# Reading the interface of a minibinder for an ESX-1 secretion-associated protein

The starting design is a 65-residue minibinder whose two helices, joined by a loop, lie against a helical face of an ESX-1 secretion-associated protein from Mycobacteriales.

Target sequence: MSEDAPEDWSPVGVEKAIYKAVQSIAKGVGVCSDAHAAFLEADREFDRQFALKYGAENCAAHERKYKAQLETMDARAKRDAAEVAYQWARQRMRALEAELEALRSIGVSVRQAYQNAGRGEY

Starting binder: MSKEEKEAFKSTEKQIKKLKKIVKWLKDNFGDEFGKENVKALEKRVDQIEKNAKKKKKKVEEEEQ

Predicted starting complex, target first:
Amino acid sequence: MSEDAPEDWSPVGVEKAIYKAVQSIAKGVGVCSDAHAAFLEADREFDRQFALKYGAENCAAHERKYKAQLETMDARAKRDAAEVAYQWARQRMRALEAELEALRSIGVSVRQAYQNAGRGEY
Amino acid sequence: MSKEEKEAFKSTEKQIKKLKKIVKWLKDNFGDEFGKENVKALEKRVDQIEKNAKKKKKKVEEEEQ
Repeated sequence: MSEDAPEDWSPVGVEKAIYKAVQSIAKGVGVCSDAHAAFLEADREFDRQFALKYGAENCAAHERKYKAQLETMDARAKRDAAEVAYQWARQRMRALEAELEALRSIGVSVRQAYQNAGRGEY
Repeated sequence: MSKEEKEAFKSTEKQIKKLKKIVKWLKDNFGDEFGKENVKALEKRVDQIEKNAKKKKKKVEEEEQ
């Protein structure tokens, strides 16, 4: 599995993989921005709903907090899901960038192997 | 339902739609089976959030009748 090129890693195959990674990264930039905005929006909505529910209660402050927590569990779940989606989108973008760098390095090795194989035919 | 309630449900539906688009990109761009399983779990969480939001909206609409 060293620098020799298996059939799966022909020069054309590597070029196709690079192109695919570049396209995924291009789309991912917008997705990460949208995911960040979606998390911030869900976070603000959770805060707004909690404040409304807390302020609507006429019981002791400790009890008001627990009631507001129960009544806003769905908004918190939405915020939490948005946060996870944002974190994974960021992590996936880092992985795609690393994959692209690896593919470029493989492409160099694949081209060298093909050039060396041609010379060895002599 | 009040104007505030209608706007809240509409905002929630819009946010869920955005979450679904993000999850779709994650599904399309994960390169290994472990990552795919994690994204499927997140998708189920988003689907449950949507189901709960629709159930709450339906209850409010029924109370107005």

On the binder's first helix, Q15 hydrogen-bonds to target K78 and K18 forms a salt bridge with target E41. Binder L19, I22, W25 and L26 follow as a nonpolar stripe, and N29 in the loop reaches target S24 and R92. The second helix sets N38, V39 and L42 against target W88, and I49 against target A77 and K78.

All structures and binding changes here are computed, with none measured in a laboratory. Each variant mutates the parent sequence, meaning the best binder so far.

## The helices and their connecting loop

What follows from K to M at position 18 and I to N at position 49?

Prediction: The variant is a poorer predicted binder. M18 rests on target D34, giving up the salt bridge to target E41, while N49 only grazes target A77, K78 and A81. Lost charge pairing or lost nonpolar packing could be responsible.

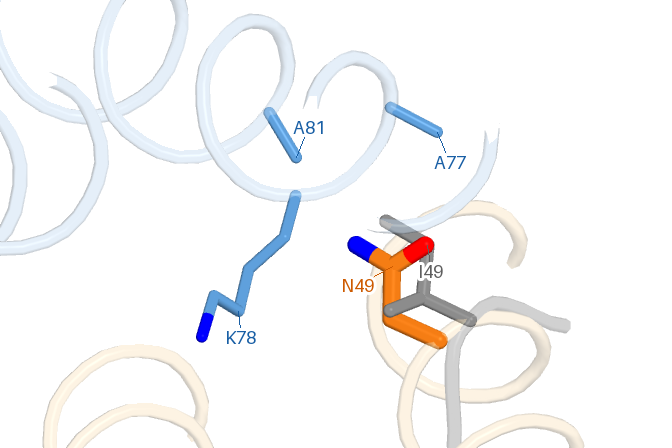
I to N at position 49 beside target A77, K78 and A81, with the old side chain gray, the new one orange and target residues blue. In every panel, a dashed line is a polar contact in that particular model; the text follows the consensus of the predictions, so the two can differ.

How does the binder fare with Q to I at position 15 and W to F at position 25?

Prediction: The calculation strongly disfavors the pair, and finds no reliable placement for the binder. In the parent sequence, Q15 bonds to target K78, and W25 spans target G28, V31, A89, R92, M93 and L96. Isoleucine cannot make that hydrogen bond and phenylalanine covers less surface, so both may contribute.

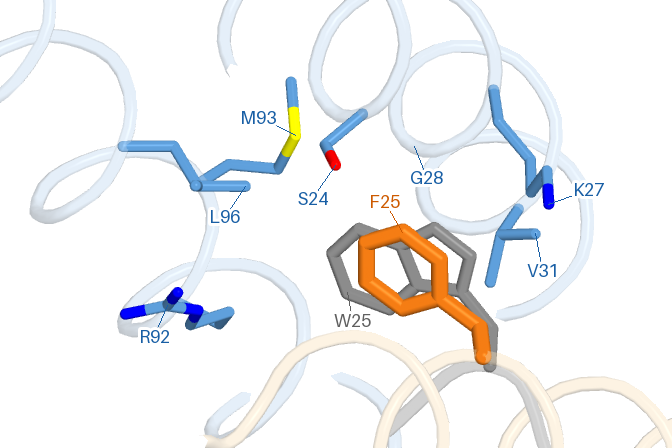
W to F at position 25, with target G28, V31, R92, M93 and L96.

What about F to E at position 30 with A to V at position 53?

Prediction: These mutations are predicted to be helpful, and both enter the parent sequence. Loop position 30 only brushes target R92 before and after, and position 53 on the second helix makes no lasting contact. The contacts do not explain the gain.

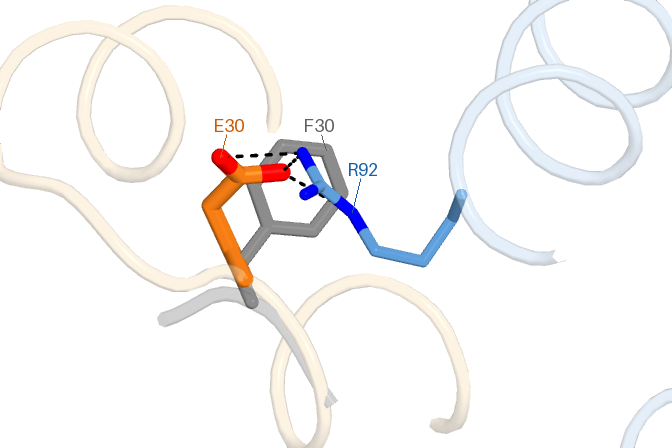
F to E at position 30, near target R92.

What is the effect of Q to I at position 15 with E to D at position 33?

Prediction: This is a much poorer predicted binder. I15 lies against target E41, A42 and K78 but lacks glutamine's hydrogen bonds to E41 and K78. Loop position 33 has no stable contact in either form, so those missing bonds are the likelier cause.

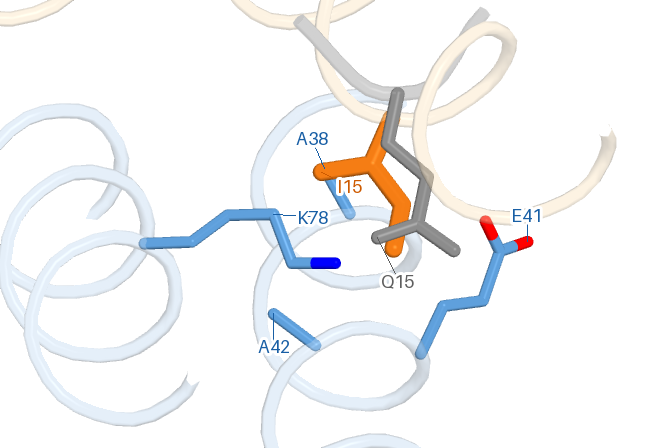
Q to I at position 15, among target A38, E41, A42 and K78.

## Around the target's alanines and W88

How does the first helix respond to L to F at position 19 and L to I at position 26?

Prediction: The pair is predicted to be very harmful, leaving the binding arrangement uncertain. The parent's L19 meets target A81 and A82, and its L26 meets target W88 and A89. A bulky ring or a branch close to the backbone may fit these surfaces badly.

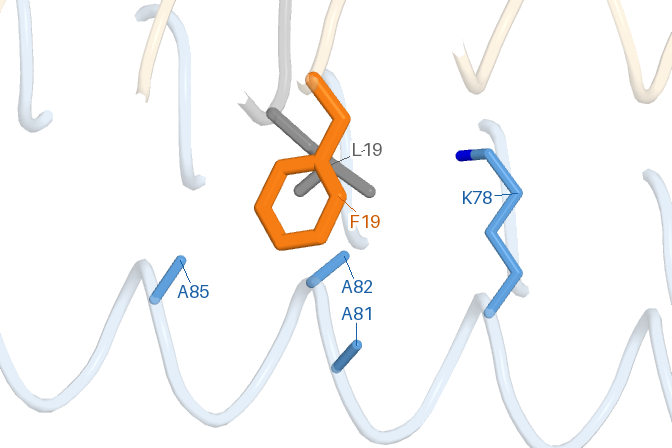
L to F at position 19, with target K78, A81, A82 and A85.

What comes of combining L to M at position 19, N to Y at position 29, E to Y at position 30 and L to A at position 42?

Prediction: The set is strongly disfavored by the calculation, and no dependable complex emerges. Alanine removes most of the side chain that covers target A81, V84, A85 and W88, while Y29 replaces a hydrogen-bond partner of target S24. Either could matter, but the four mutations cannot be separated.

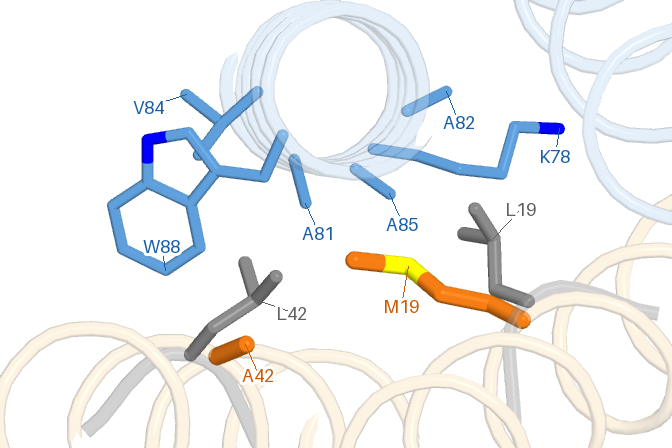
L to M at position 19 and L to A at position 42, overlaid on the earlier pose beside target A81, A82, V84, A85 and W88.

What happens with E to P at position 30 and N to K at position 38?

Prediction: The calculation favors this variant, which becomes the parent sequence. P30 still only skims target R92, K38 keeps the contact with target W88, and binder N29 gains one with target L96. Proline may steady the loop, or lysine's long chain may suit the aromatic ring.

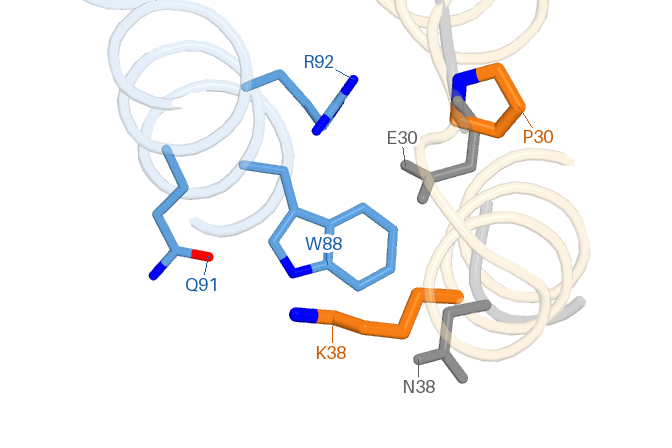
N to K at position 38 and E to P at position 30, with target W88, Q91 and R92.

Where do L to M at position 19, I to V at position 22, K to E at position 36 and R to Q at position 45 lead?

Prediction: They give a better predicted binder, and all four are carried forward. M19 covers target A81 as well as A82, while the smaller V22 keeps target V31 and A85 but releases A35. On the second helix, Q45 settles on target A81, which arginine hardly reaches, and E36 stays clear of the interface. Binder Q15 shifts too, losing its hydrogen bond to target E41 and meeting target A38 and A42. A closer fit over the alanines is plausible, though no single mutation can be credited.

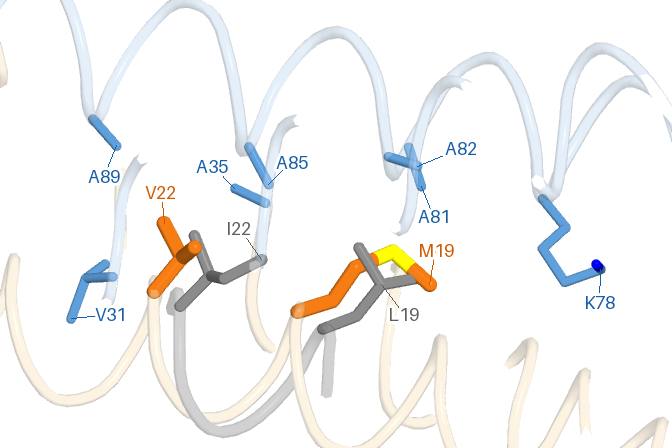
I to V at position 22 and L to M at position 19, with target V31, A35, A81, A82 and A85.

## Around the target's V31 and D34

What do K to Y at position 18 and K to R at position 21 do?

Prediction: They are predicted to be harmless but bring no clear gain, so the parent sequence stays. Y18 lies on target D34 and A38, as lysine now does. R21 turns a glancing contact into a salt bridge with target D34, which may be too exposed to water to add much.

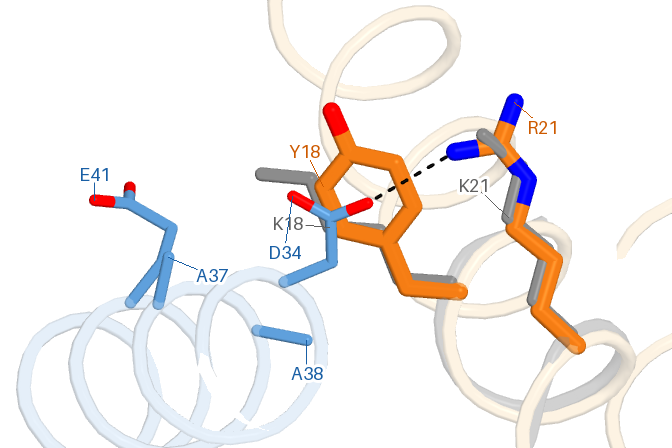
K to Y at position 18 and K to R at position 21, with target D34, A37, A38 and E41.

How does a variant with K to V at position 18, K to E at position 21, N to Q at position 29 and L to Q at position 42 compare?

Prediction: It is disfavored by the calculation. V18 touches target D34, A35 and A38, and E21 has no stable partner. Q29 stays against target S24 and R92 without asparagine's hydrogen bonds. Q42 bonds to the backbone of target A81 but loses target A85, and its polar amide may be a poor match for this nonpolar patch.

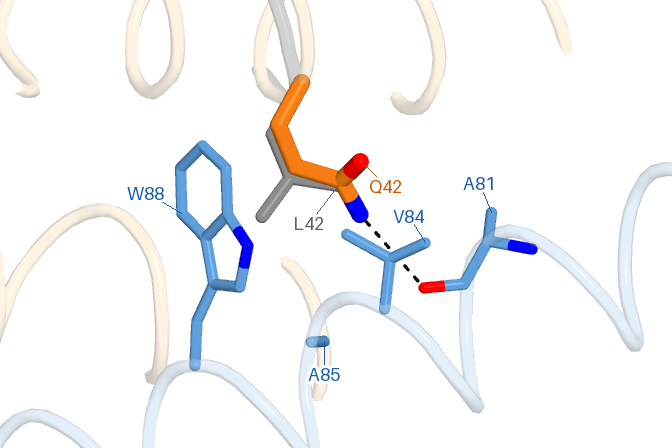
L to Q at position 42, against target A81, V84, A85 and W88.

What results from V to H at position 22, F to K at position 34, K to E at position 38 and I to T at position 49?

Prediction: A far poorer predicted binder results, with no trustworthy placement. In the parent, V22 sits on target V31 and A85, binder F34 and K38 both meet target W88, and I49 meets target K78. Making three nonpolar side chains polar probably undermines this packing.

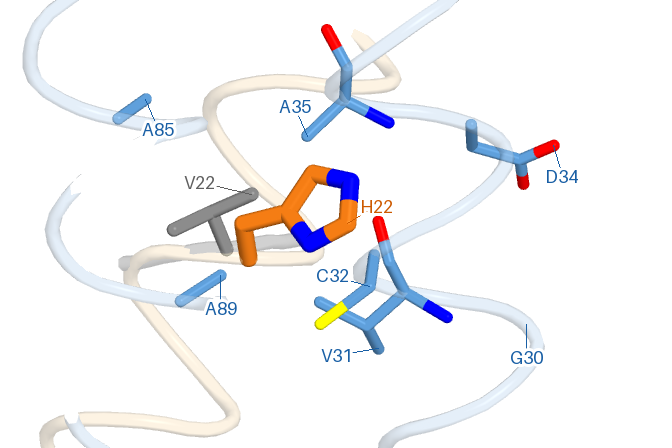
V to H at position 22, overlaid on the earlier pose near target V31, A35, A85 and A89.

## The loop end and the target's W88 and R92

What is expected from W to Q at position 25, L to V at position 26, N to D at position 29 and Q to A at position 45?

Prediction: Together they are predicted to be very harmful, and the new contacts cannot be assigned. The broad ring of W25 is gone, and shorter side chains replace L26, which meets target W88 and R92, and Q45, which meets target A81. Reduced packing is a likely cause, though D29 may also disturb the bond to target S24.

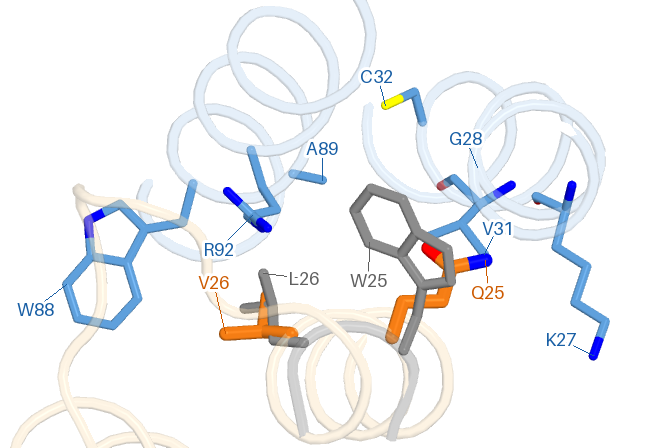
W to Q at position 25 and L to V at position 26, overlaid on the earlier pose with target G28, V31, W88, A89 and R92.

How do W to Y at position 25 and P to W at position 30 fare?

Prediction: The calculation heavily disfavors them and settles on no clear complex. The parent's W25 hydrogen-bonds to the backbone of target S24, and its P30 has a backbone hydrogen bond with target R92. Tyrosine may not reproduce tryptophan's reach, and replacing proline may reshape the loop.

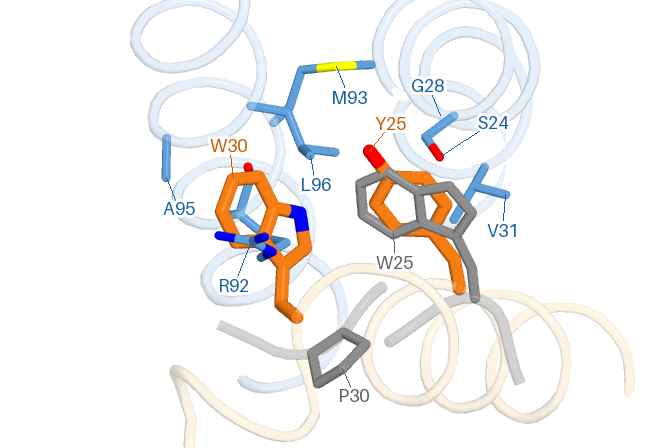
W to Y at position 25 and P to W at position 30, overlaid on the earlier pose with target S24, V31, R92 and L96.

And W to E at position 25 with F to Y at position 34?

Prediction: This variant is a much poorer predicted binder, with its position on the target unresolved. Glutamate would bring a charge to the largely nonpolar site of W25. Tyrosine adds a hydroxyl where F34 meets target W88, Q91 and R92, and its share of the effect is unknown.

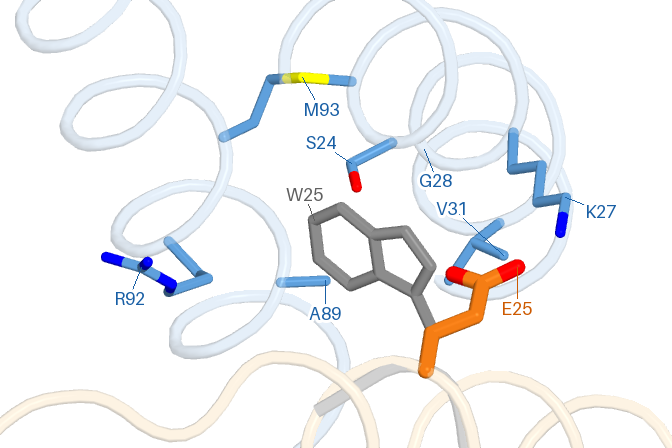
W to E at position 25, overlaid on the earlier pose with target G28, V31, A89, R92 and M93.

What follows from T to I at position 12, W to N at position 25, N to W at position 29 and F to Y at position 34?

Prediction: The combination is strongly disfavored by the calculation. The binder shifts, and W29 occupies the former site of W25, while N25 scarcely reaches target V31 and D34. Position 12 moves from target K78 to D74 and A75, and Y34 loses contact. The site seems to attract tryptophan, but filling it from another position does not preserve the rest of the interface.

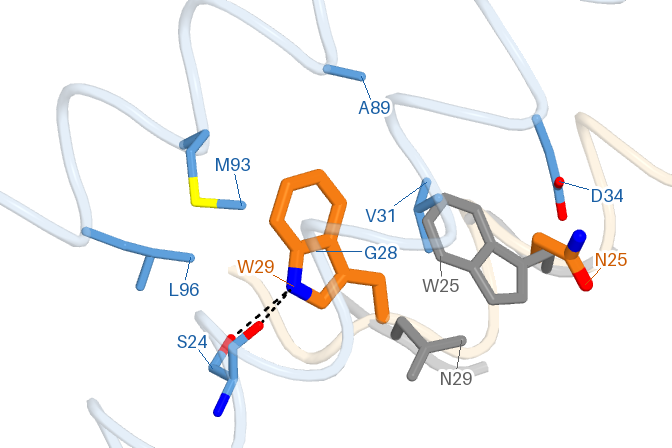
N to W at position 29 and W to N at position 25, with the old binder overlaid on the new pose near target S24, G28, V31, M93 and L96.

What about L to F at position 26 with L to V at position 42?

Prediction: The pair is predicted to be very harmful, and yields no reliable bound structure. Both parent leucines touch target W88, one from each helix. Phenylalanine may crowd that ring, while valine may fall short of target V84 and A85.

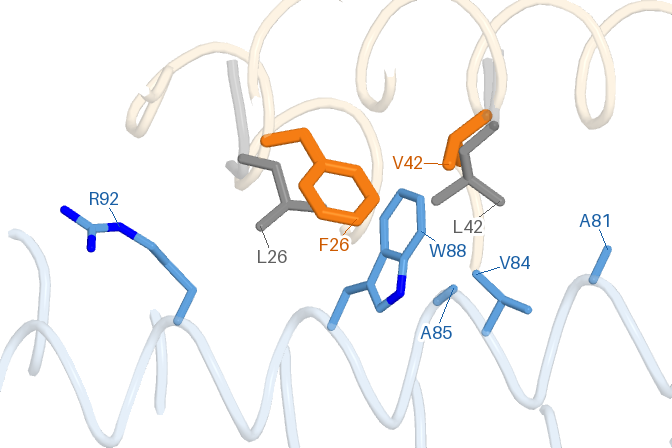
L to V at position 42 and L to F at position 26, overlaid on the earlier pose with target V84, A85, W88 and R92.

What is the effect of F to L at position 34 and K to L at position 56?

Prediction: The calculation disfavors this variant by a wide margin. L34 loses phenylalanine's contacts with target W88, Q91 and R92, and binder E33 loses its salt bridge to target R92. Position 56 has no lasting contact either way, which points to the missing ring as the likelier cause.

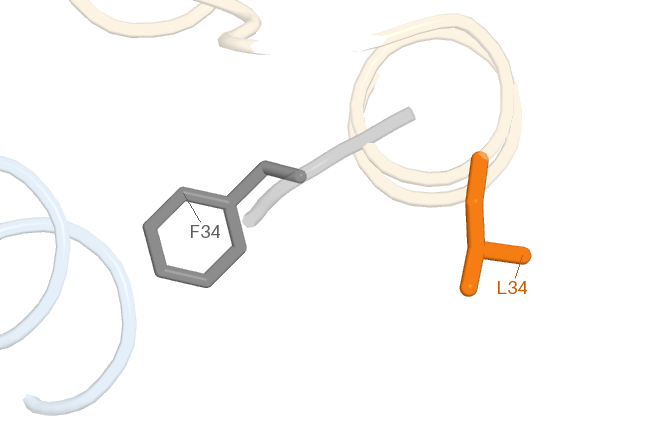
F to L at position 34, with the old binder overlaid on the new pose and no target residue close enough to draw.

## The whole interface

The best design is a far better predicted binder than the start, with a confidently modelled interface. It carries M19, V22, P30, E36, K38, Q45 and V53.

Final binder: MSKEEKEAFKSTEKQIKKMKKVVKWLKDNPGDEFGEEKVKALEKQVDQIEKNVKKKKKKVEEEEQ

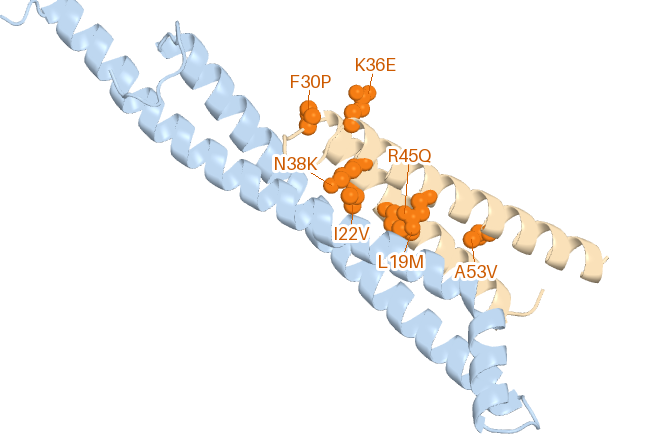
The final complex, with the target pale blue, the binder pale orange and side chains that differ from the start as orange spheres.

The predictions favor a nonpolar core with polar contacts at its ends. Binder W25 fills the site between target G28, V31, A89, M93 and L96, while binder L26, L42 and an aromatic F34 gather around target W88. Moderately sized nonpolar side chains at positions 19 and 22 suit the target's alanines. At the ends, binder Q15 and N29 supply amides for hydrogen bonds to target K78 and S24. Positions 18 and 21 appear to allow some variation.

The predictions argue against replacing binder W25 or F34, making position 15 nonpolar, reshaping L26, or putting a small or polar residue at position 42. Since every variant combines mutations, each of these single-position preferences remains an inference.